Exploring a nanobody interface with a Brevibacterium DNA-binding protein

The target is an excisionase-family DNA binding domain-containing protein from Brevibacterium.

Target sequence: MSDSPMRPRAYSTTDAAKYLGISRHTLEAWRVQGRGPAYRRLGTGHAARAMYLVEDLDSWIDSLETVGGGR

Starting nanobody, numbered sequentially rather than by an antibody scheme: QVQLVETGGGLVQAGGSLRLSCAASGSIFSIYAMGWFRQAPGKEREFVATIRWRSGRTYYADSVKGRFTISRDNGKNMVYLQMHSLKPEDTAIYYCAARVLDPETLKTVYRYWGQGTQVTVSS

Folding the sequences together gives this model.
Amino acid sequence: MSDSPMRPRAYSTTDAAKYLGISRHTLEAWRVQGRGPAYRRLGTGHAARAMYLVEDLDSWIDSLETVGGGR
Amino acid sequence: QVQLVETGGGLVQAGGSLRLSCAASGSIFSIYAMGWFRQAPGKEREFVATIRWRSGRTYYADSVKGRFTISRDNGKNMVYLQMHSLKPEDTAIYYCAARVLDPETLKTVYRYWGQGTQVTVSS
Repeated sequence: MSDSPMRPRAYSTTDAAKYLGISRHTLEAWRVQGRGPAYRRLGTGHAARAMYLVEDLDSWIDSLETVGGGR
Repeated sequence: QVQLVETGGGLVQAGGSLRLSCAASGSIFSIYAMGWFRQAPGKEREFVATIRWRSGRTYYADSVKGRFTISRDNGKNMVYLQMHSLKPEDTAIYYCAARVLDPETLKTVYRYWGQGTQVTVSS
């Protein structure tokens, strides 16, 4: 069966955290720590906000080590 | 907690087919991927196939590529392993496992495992 072609390309911090199965606070902490998935700042000046591309979320998850190795 | 229950194992002749099912329940939103593993008597457990929970991306061990297909059911917490062209070397207990993120270590781990289902392929 074909996949649905309509899915969000980018998520807010809240929705990215849901996608990853973690709290928003954890994801925000990772940004401060320089850890976690890549994100972009959208908007200009002081209103810039973090947005997470689905491709970057998936790439980051795929890059994580599995305990004991493997997939 | 995530609970996993495998079904669909049995005895089949070489060249035959089986479909294994894995039902997941509990804290399913924490699952990153579901995997199938197998362990033959006297051997180490080995990876068979995995499917990413949200994207549906799949990965397979070289020994099963082209013969096995992992999939998930839309709207259900079910994962399947469709096995074709079965060989006696596929005889094993097959385990379903759930891979979750450990936020403290930034690693993933197959933390939750089913009890397994026996697949026996006679020559």

All structures and binding changes here are computed from a model's view of each variant's interface, not measured.

1. Q: Could you check whether Y32I gives the target a stronger predicted partner than the starting design? A: Yes, a stronger one. The starting nanobody cannot be placed on the target with confidence, whereas the variant docks with I32, in CDR1, against target I61. A compact aliphatic side chain may suit this hydrophobic helix surface better than tyrosine's polar-tipped ring. Y32I becomes the baseline, the design that further replacements must beat.

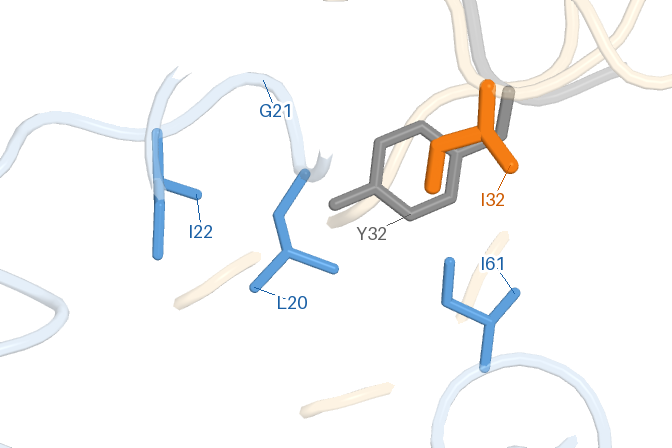
Y32I near target L20, G21, I22 and I61, with the old side chain gray, the new one orange and target residues blue. These views use one predicted model apiece and draw its polar contacts as dashes; some don't hold up in repeat predictions, and the text doesn't count them.

2. Q: Is T50I+R52K+L106G a predicted upgrade? A: No, a large downgrade, with no reliable docking. In the baseline's CDR2, T50 grazes target R71 and R52 forms salt bridges with target D58 and D62. In CDR3, L106 rests on target W30, R35 and W60. Glycine has no side chain to cover those tryptophans, a plausible cost, but the three replacements cannot be judged separately.

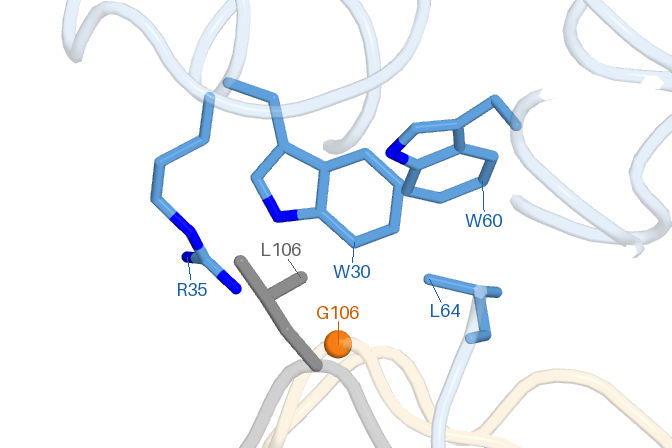
L106G beside target W30, R35, W60 and L64.

3. Q: Might R52Y+V109I make the nanobody a weaker binder in the model? A: Not weaker, just equivalent. Y52 trades arginine's salt bridges for packing on target I61 and a hydrogen bond to target D62, while I109, like valine, lies against target V67. Binder F29 gains contact with target K18 and I22, and binder R57 with target D58, but binder I32 leaves target I61. Gains and losses seem to cancel, and the baseline stands.

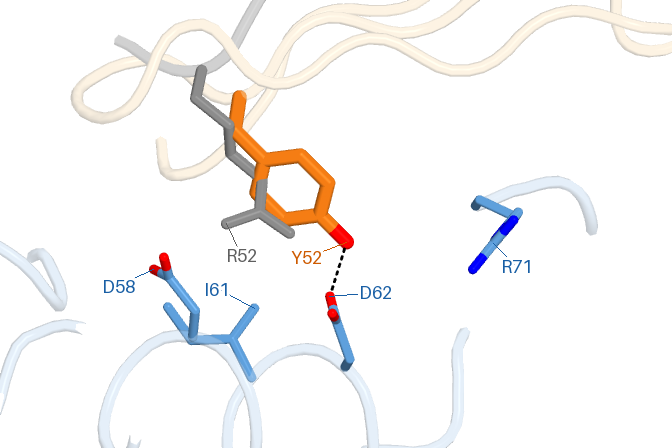
R52Y with target D58, I61, D62 and R71.

4. Q: Is S30R expected to improve on the baseline? A: No, it is on par. Serine and arginine at this CDR1 position both only brush target G21, and binder I32 loses its contact with target I61. The added charge finds no partner, and the replacement is not kept.

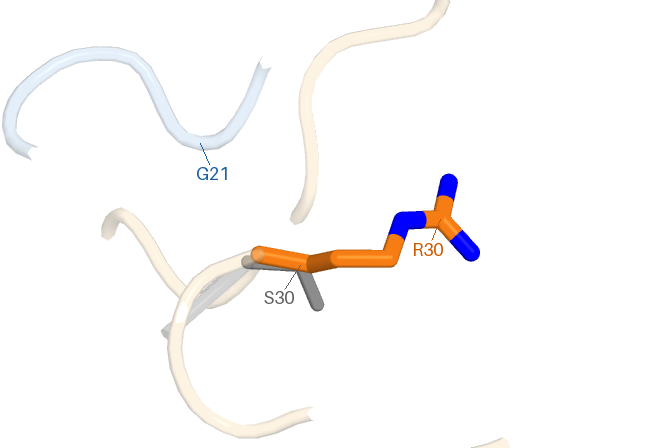
S30R next to target G21.

5. Q: Is L106I predicted to bind better, worse or the same? A: Better. Isoleucine meets target W30, R35 and W60 just as leucine does, and binder P103 actually loses contact with W30, so the contacts do not explain the gain. Branching nearer the backbone may fit this aromatic patch more snugly. L106I joins the baseline.

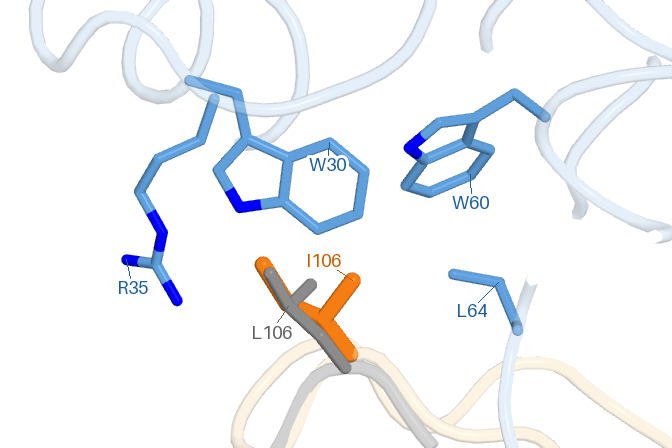
L106I against target W30, R35, W60 and L64.

6. Q: Does Y110T give the target a stronger predicted partner? A: No, a far weaker one, whose position on the target is uncertain. Y110, in CDR3, lies against target T66 and R71 and hydrogen-bonds to the R71 backbone. Threonine keeps a hydroxyl but probably lacks the reach and flat surface to hold the target's C-terminal tail.

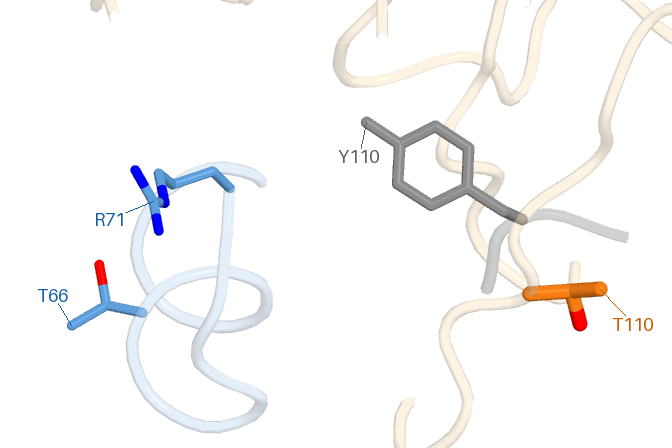
Y110T near target T66 and R71.

7. Q: Is K107H+T108I an upgrade in the model? A: No, a steep downgrade that leaves no trustworthy complex. Binder K107 packs along target E65 and V67 and forms a salt bridge with E65. Binder T108 touches target L64, pairs backbone to backbone with E65 and V67, and hydrogen-bonds to T66. Histidine is mostly uncharged and isoleucine has no hydroxyl, so either could loosen this strand-like grip.

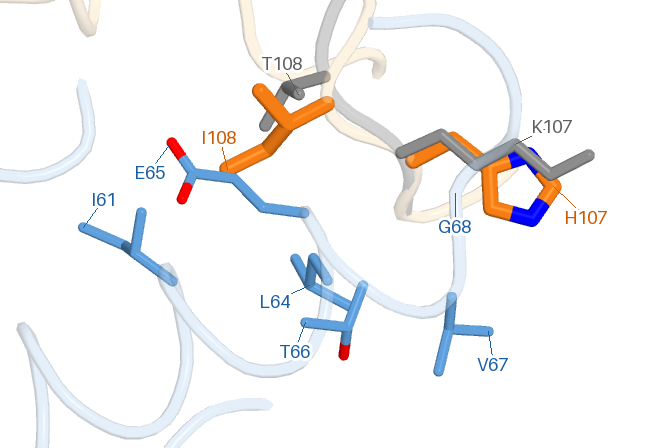
K107H and T108I alongside target I61, L64, E65, T66, V67 and G68.

8. Q: Would L101V weaken predicted binding? A: No, it comes out equivalent. L101, in CDR3, reaches target I22, W30 and W60, while the shorter valine keeps only I22. Touching the tryptophans from this position appears dispensable, perhaps because binder I106 already covers them. The baseline keeps leucine.

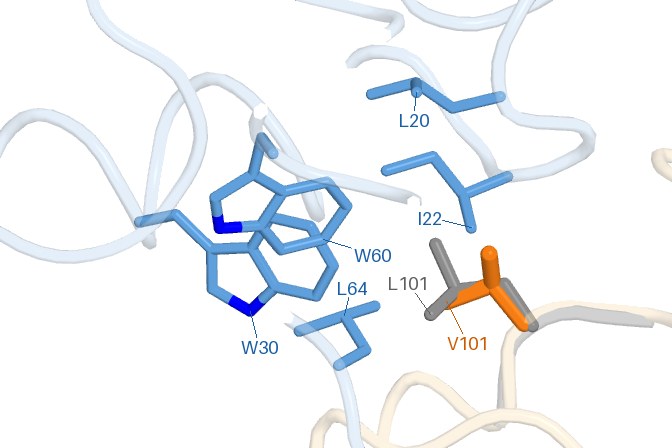
L101V among target L20, I22, W30, W60 and L64.

9. Q: Is L101F a predicted improvement? A: No, it is a long way backward. Phenylalanine retains leucine's contacts with target I22, W30 and W60 and adds target L64. Since valine is tolerated, the likely trouble is a bulky ring crowding this hydrophobic recess. Touching more of the target need not mean fitting it better.

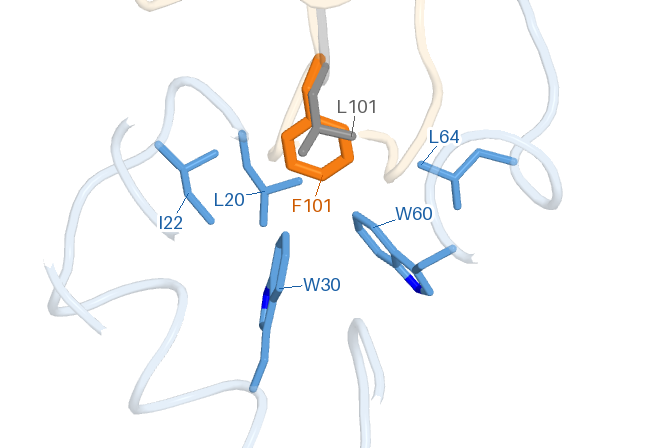
L101F among target L20, I22, W30, W60 and L64.

10. Q: Does A33S+W53V come out better, worse or the same for predicted binding? A: Better. Neither position 33 in CDR1 nor position 53 in CDR2 touches the target consistently, before or after, so contacts offer no explanation. The pair may help shape the loops that carry binder I32 and R52, though neither replacement can be credited alone. Both enter the baseline.

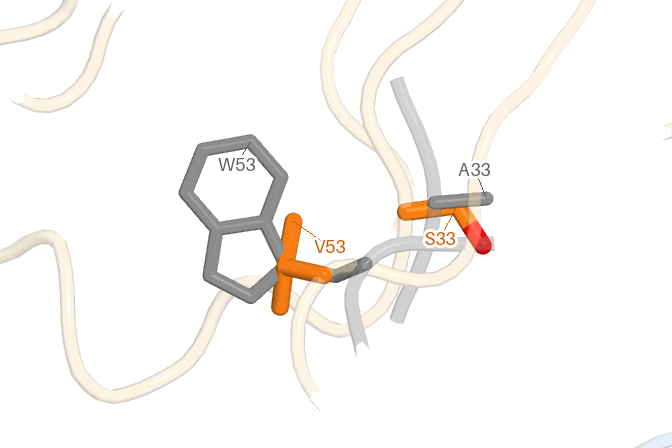
A33S and W53V, with no target residue close enough to be drawn.

11. Q: Could you check whether F29S+S30N+L101V makes a stronger modelled partner? A: Yes, a stronger partner. S29, like phenylalanine, only skims target K18 and G21, but N30 now settles against G21. V101 again keeps target I22 and gives up W30 and W60. L101V alone was neutral on an earlier baseline, which hints at a CDR1 contribution without isolating it. All three are carried forward.

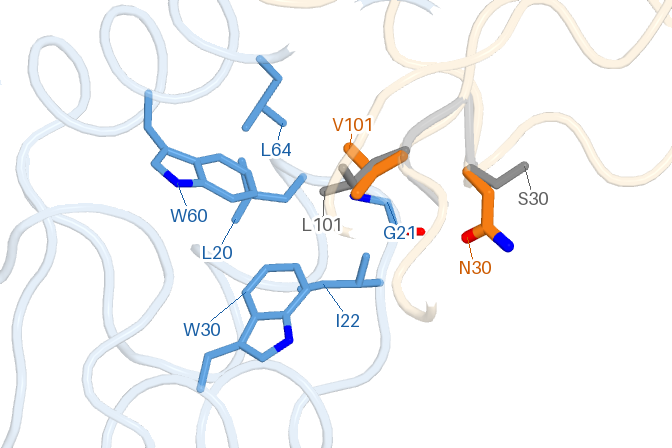
S30N and L101V near target L20, G21, I22, W30, W60 and L64.

12. Q: Is R57H+R99K+K107L expected to be an upgrade? A: No, a major downgrade. In CDR2, H57 loses arginine's packing on target D58 and salt bridge to D62. L107 still lies along target E65 and V67 but cannot pair with the E65 charge. In CDR3, K99 keeps the hydrogen bond to target T66 and bonds to the R71 backbone instead of packing on that residue. Nearby, binder I32 leaves target L20 and binder R52 loses its bond to the D58 backbone. Removing positive charges that face acidic residues is the likeliest cost, though it is not isolated.

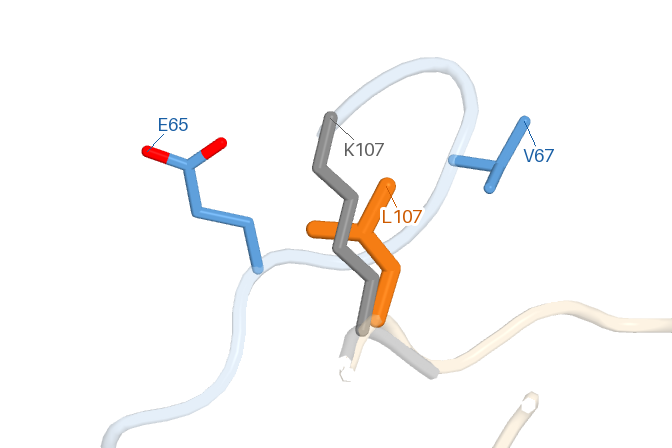
K107L beside target E65 and V67.

13. Q: Might R52K make this a weaker binder in the prediction? A: Yes, a weaker binder. R52 forms salt bridges with target D58 and D62, bonds to the D58 backbone and packs on target I61. Lysine retains only the D62 salt bridge. Binder Y59 also loses its bond to D62, while binder R54 gains one to the target Y19 backbone. Charge alone seems insufficient: a broad, flat group that also covers I61 may matter, which fits tyrosine being tolerated in step 3.

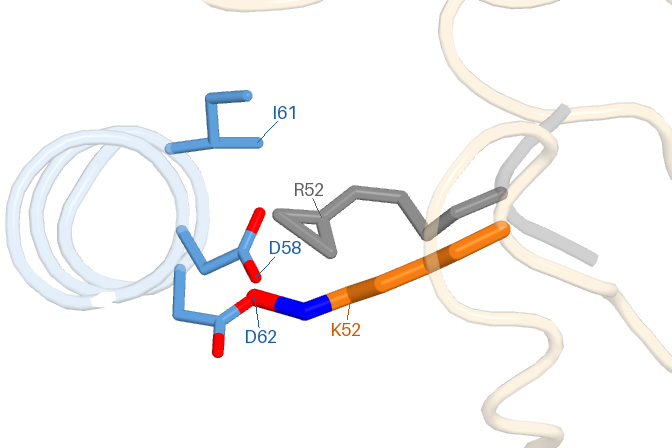
R52K facing target D58, I61 and D62.

14. Q: Does R99W+I106T improve predicted binding? A: No, it falls far behind, and the model finds no convincing arrangement. Binder R99 hydrogen-bonds to target T66 and lies against R71, where rigid tryptophan may not fit. Threonine at binder position 106 brings a smaller, polar side chain to the patch of target W30, R35 and W60. Either could be responsible.

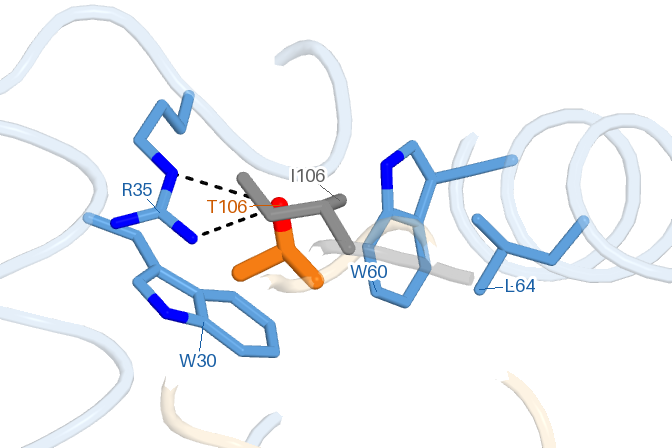
I106T near target W30, R35, W60 and L64.

15. Q: Is R99Y better, worse or the same in the model? A: Much worse, again without dependable docking. This time position 99 changes alone, so losing its arginine to an aromatic residue is enough. Tyrosine can form hydrogen bonds, but its stiff ring probably cannot follow arginine's path to target T66 and R71.

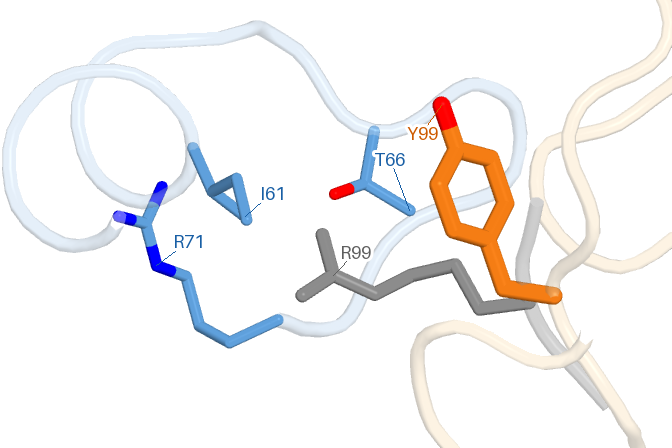
R99Y laid onto the earlier design's pose, with target I61, T66 and R71.

16. Q: Does V101A+V109P offer the target a stronger predicted partner? A: No, a much weaker one that cannot be placed reliably. Binder V101 rests on target I22, and binder V109 on target V67. Alanine may be too short to reach, and proline may distort CDR3 right beside the backbone pairing of T108. This step cannot separate the two effects.

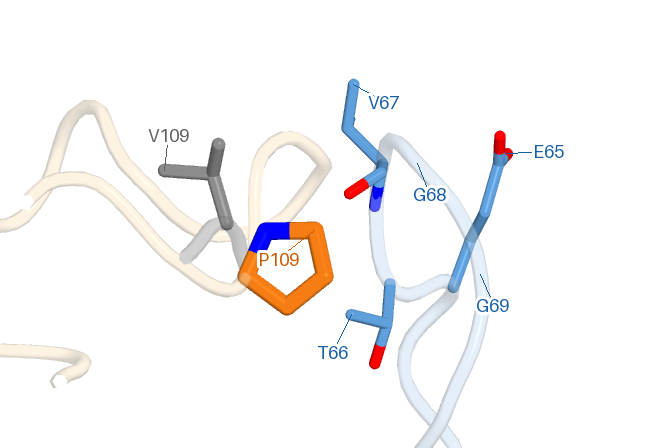
V109P laid onto the earlier design's pose, beside target E65, T66, V67, G68 and G69.

17. Q: Is Y110T a predicted upgrade on the present baseline? A: No, a severe downgrade, and docking is again uncertain. Y110 still packs on target T66 and R71 and bonds to the R71 backbone. The replacements adopted since step 6 apparently do not make up for losing this anchor.

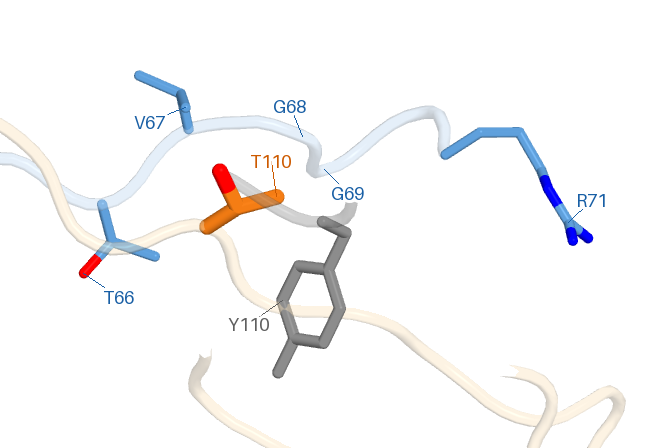
Y110T with target T66, V67, G68, G69 and R71.

18. Q: Would V101M weaken modelled binding? A: Yes, it gives a weaker binder. Methionine extends beyond target I22 to W30, W60 and L64, but hydrogen bonds disappear from binder R52 to the target D58 backbone and from binder T108 to the target E65 backbone. As with phenylalanine, a longer side chain here may push the partners out of alignment.

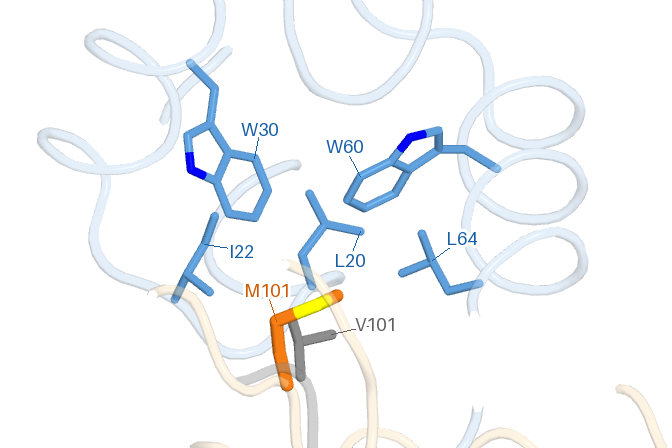
V101M among target L20, I22, W30, W60 and L64.

19. Q: Is S29L+R54N+Y110F a predicted improvement? A: No, a large setback, with the nanobody shifting on the target. L29 now packs on target Y11, D15 and K18. N54, in CDR2, keeps arginine's contact with target Y19, adds a hydrogen bond to it and touches target V54. F110, lacking the hydroxyl, leaves target T66 and R71 for G70. Binder N30 and I32 also change partners, and binder R52 loses its bond to the D58 backbone. The new contacts seem not to repay the displaced ones, but no single replacement can be blamed.

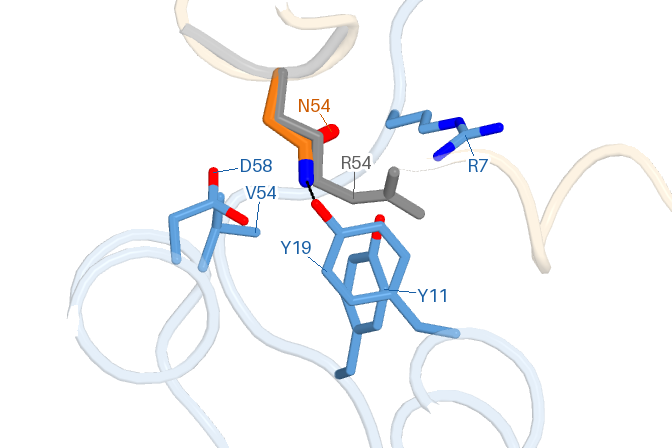
R54N with the old binder laid onto the new pose, near target R7, Y11, Y19, V54 and D58.

The best design is the baseline from step 11, carrying F29S+S30N+Y32I+A33S+W53V+L101V+L106I. It has a confidently modelled interface and is predicted to bind far better than the start.

Final sequence: QVQLVETGGGLVQAGGSLRLSCAASGSISNIISMGWFRQAPGKEREFVATIRVRSGRTYYADSVKGRFTISRDNGKNMVYLQMHSLKPEDTAIYYCAARVVDPETIKTVYRYWGQGTQVTVSS

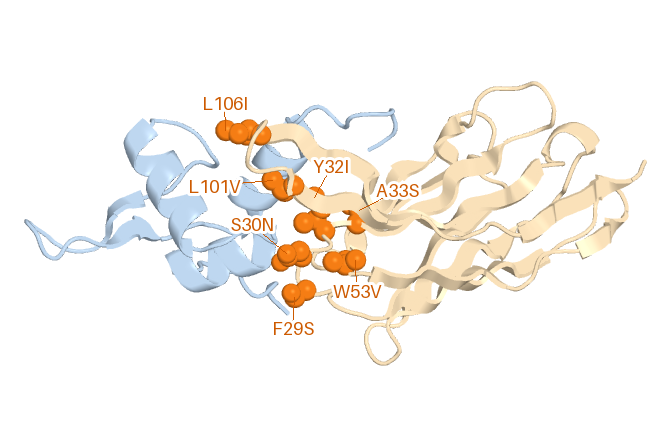
The final complex, with the target pale blue, the binder pale orange and side chains that differ from the start as orange spheres.

What does this target want? On its hydrophobic face, the predictions favor compact, branched side chains: binder I32 on target L20, V101 on target I22, and I106 on target W30, R35 and W60. Binder N30 rests at the edge on target G21. At the acidic helix, they favor binder R52 and R57 facing target D58 and D62, supported by binder Y59. Along the target's tail, they favor binder K107 opposite E65, T108 pairing with the backbone, V109 on V67, and flexible R99 and aromatic Y110 against T66 and R71.

The predictions argue against phenylalanine or methionine at binder position 101, lysine at 52, tyrosine at 99 and threonine at 110. With less certainty, since these appear only in combinations, they also discourage small or polar residues at 106, proline at 109 and removing the charges at 57 and 107.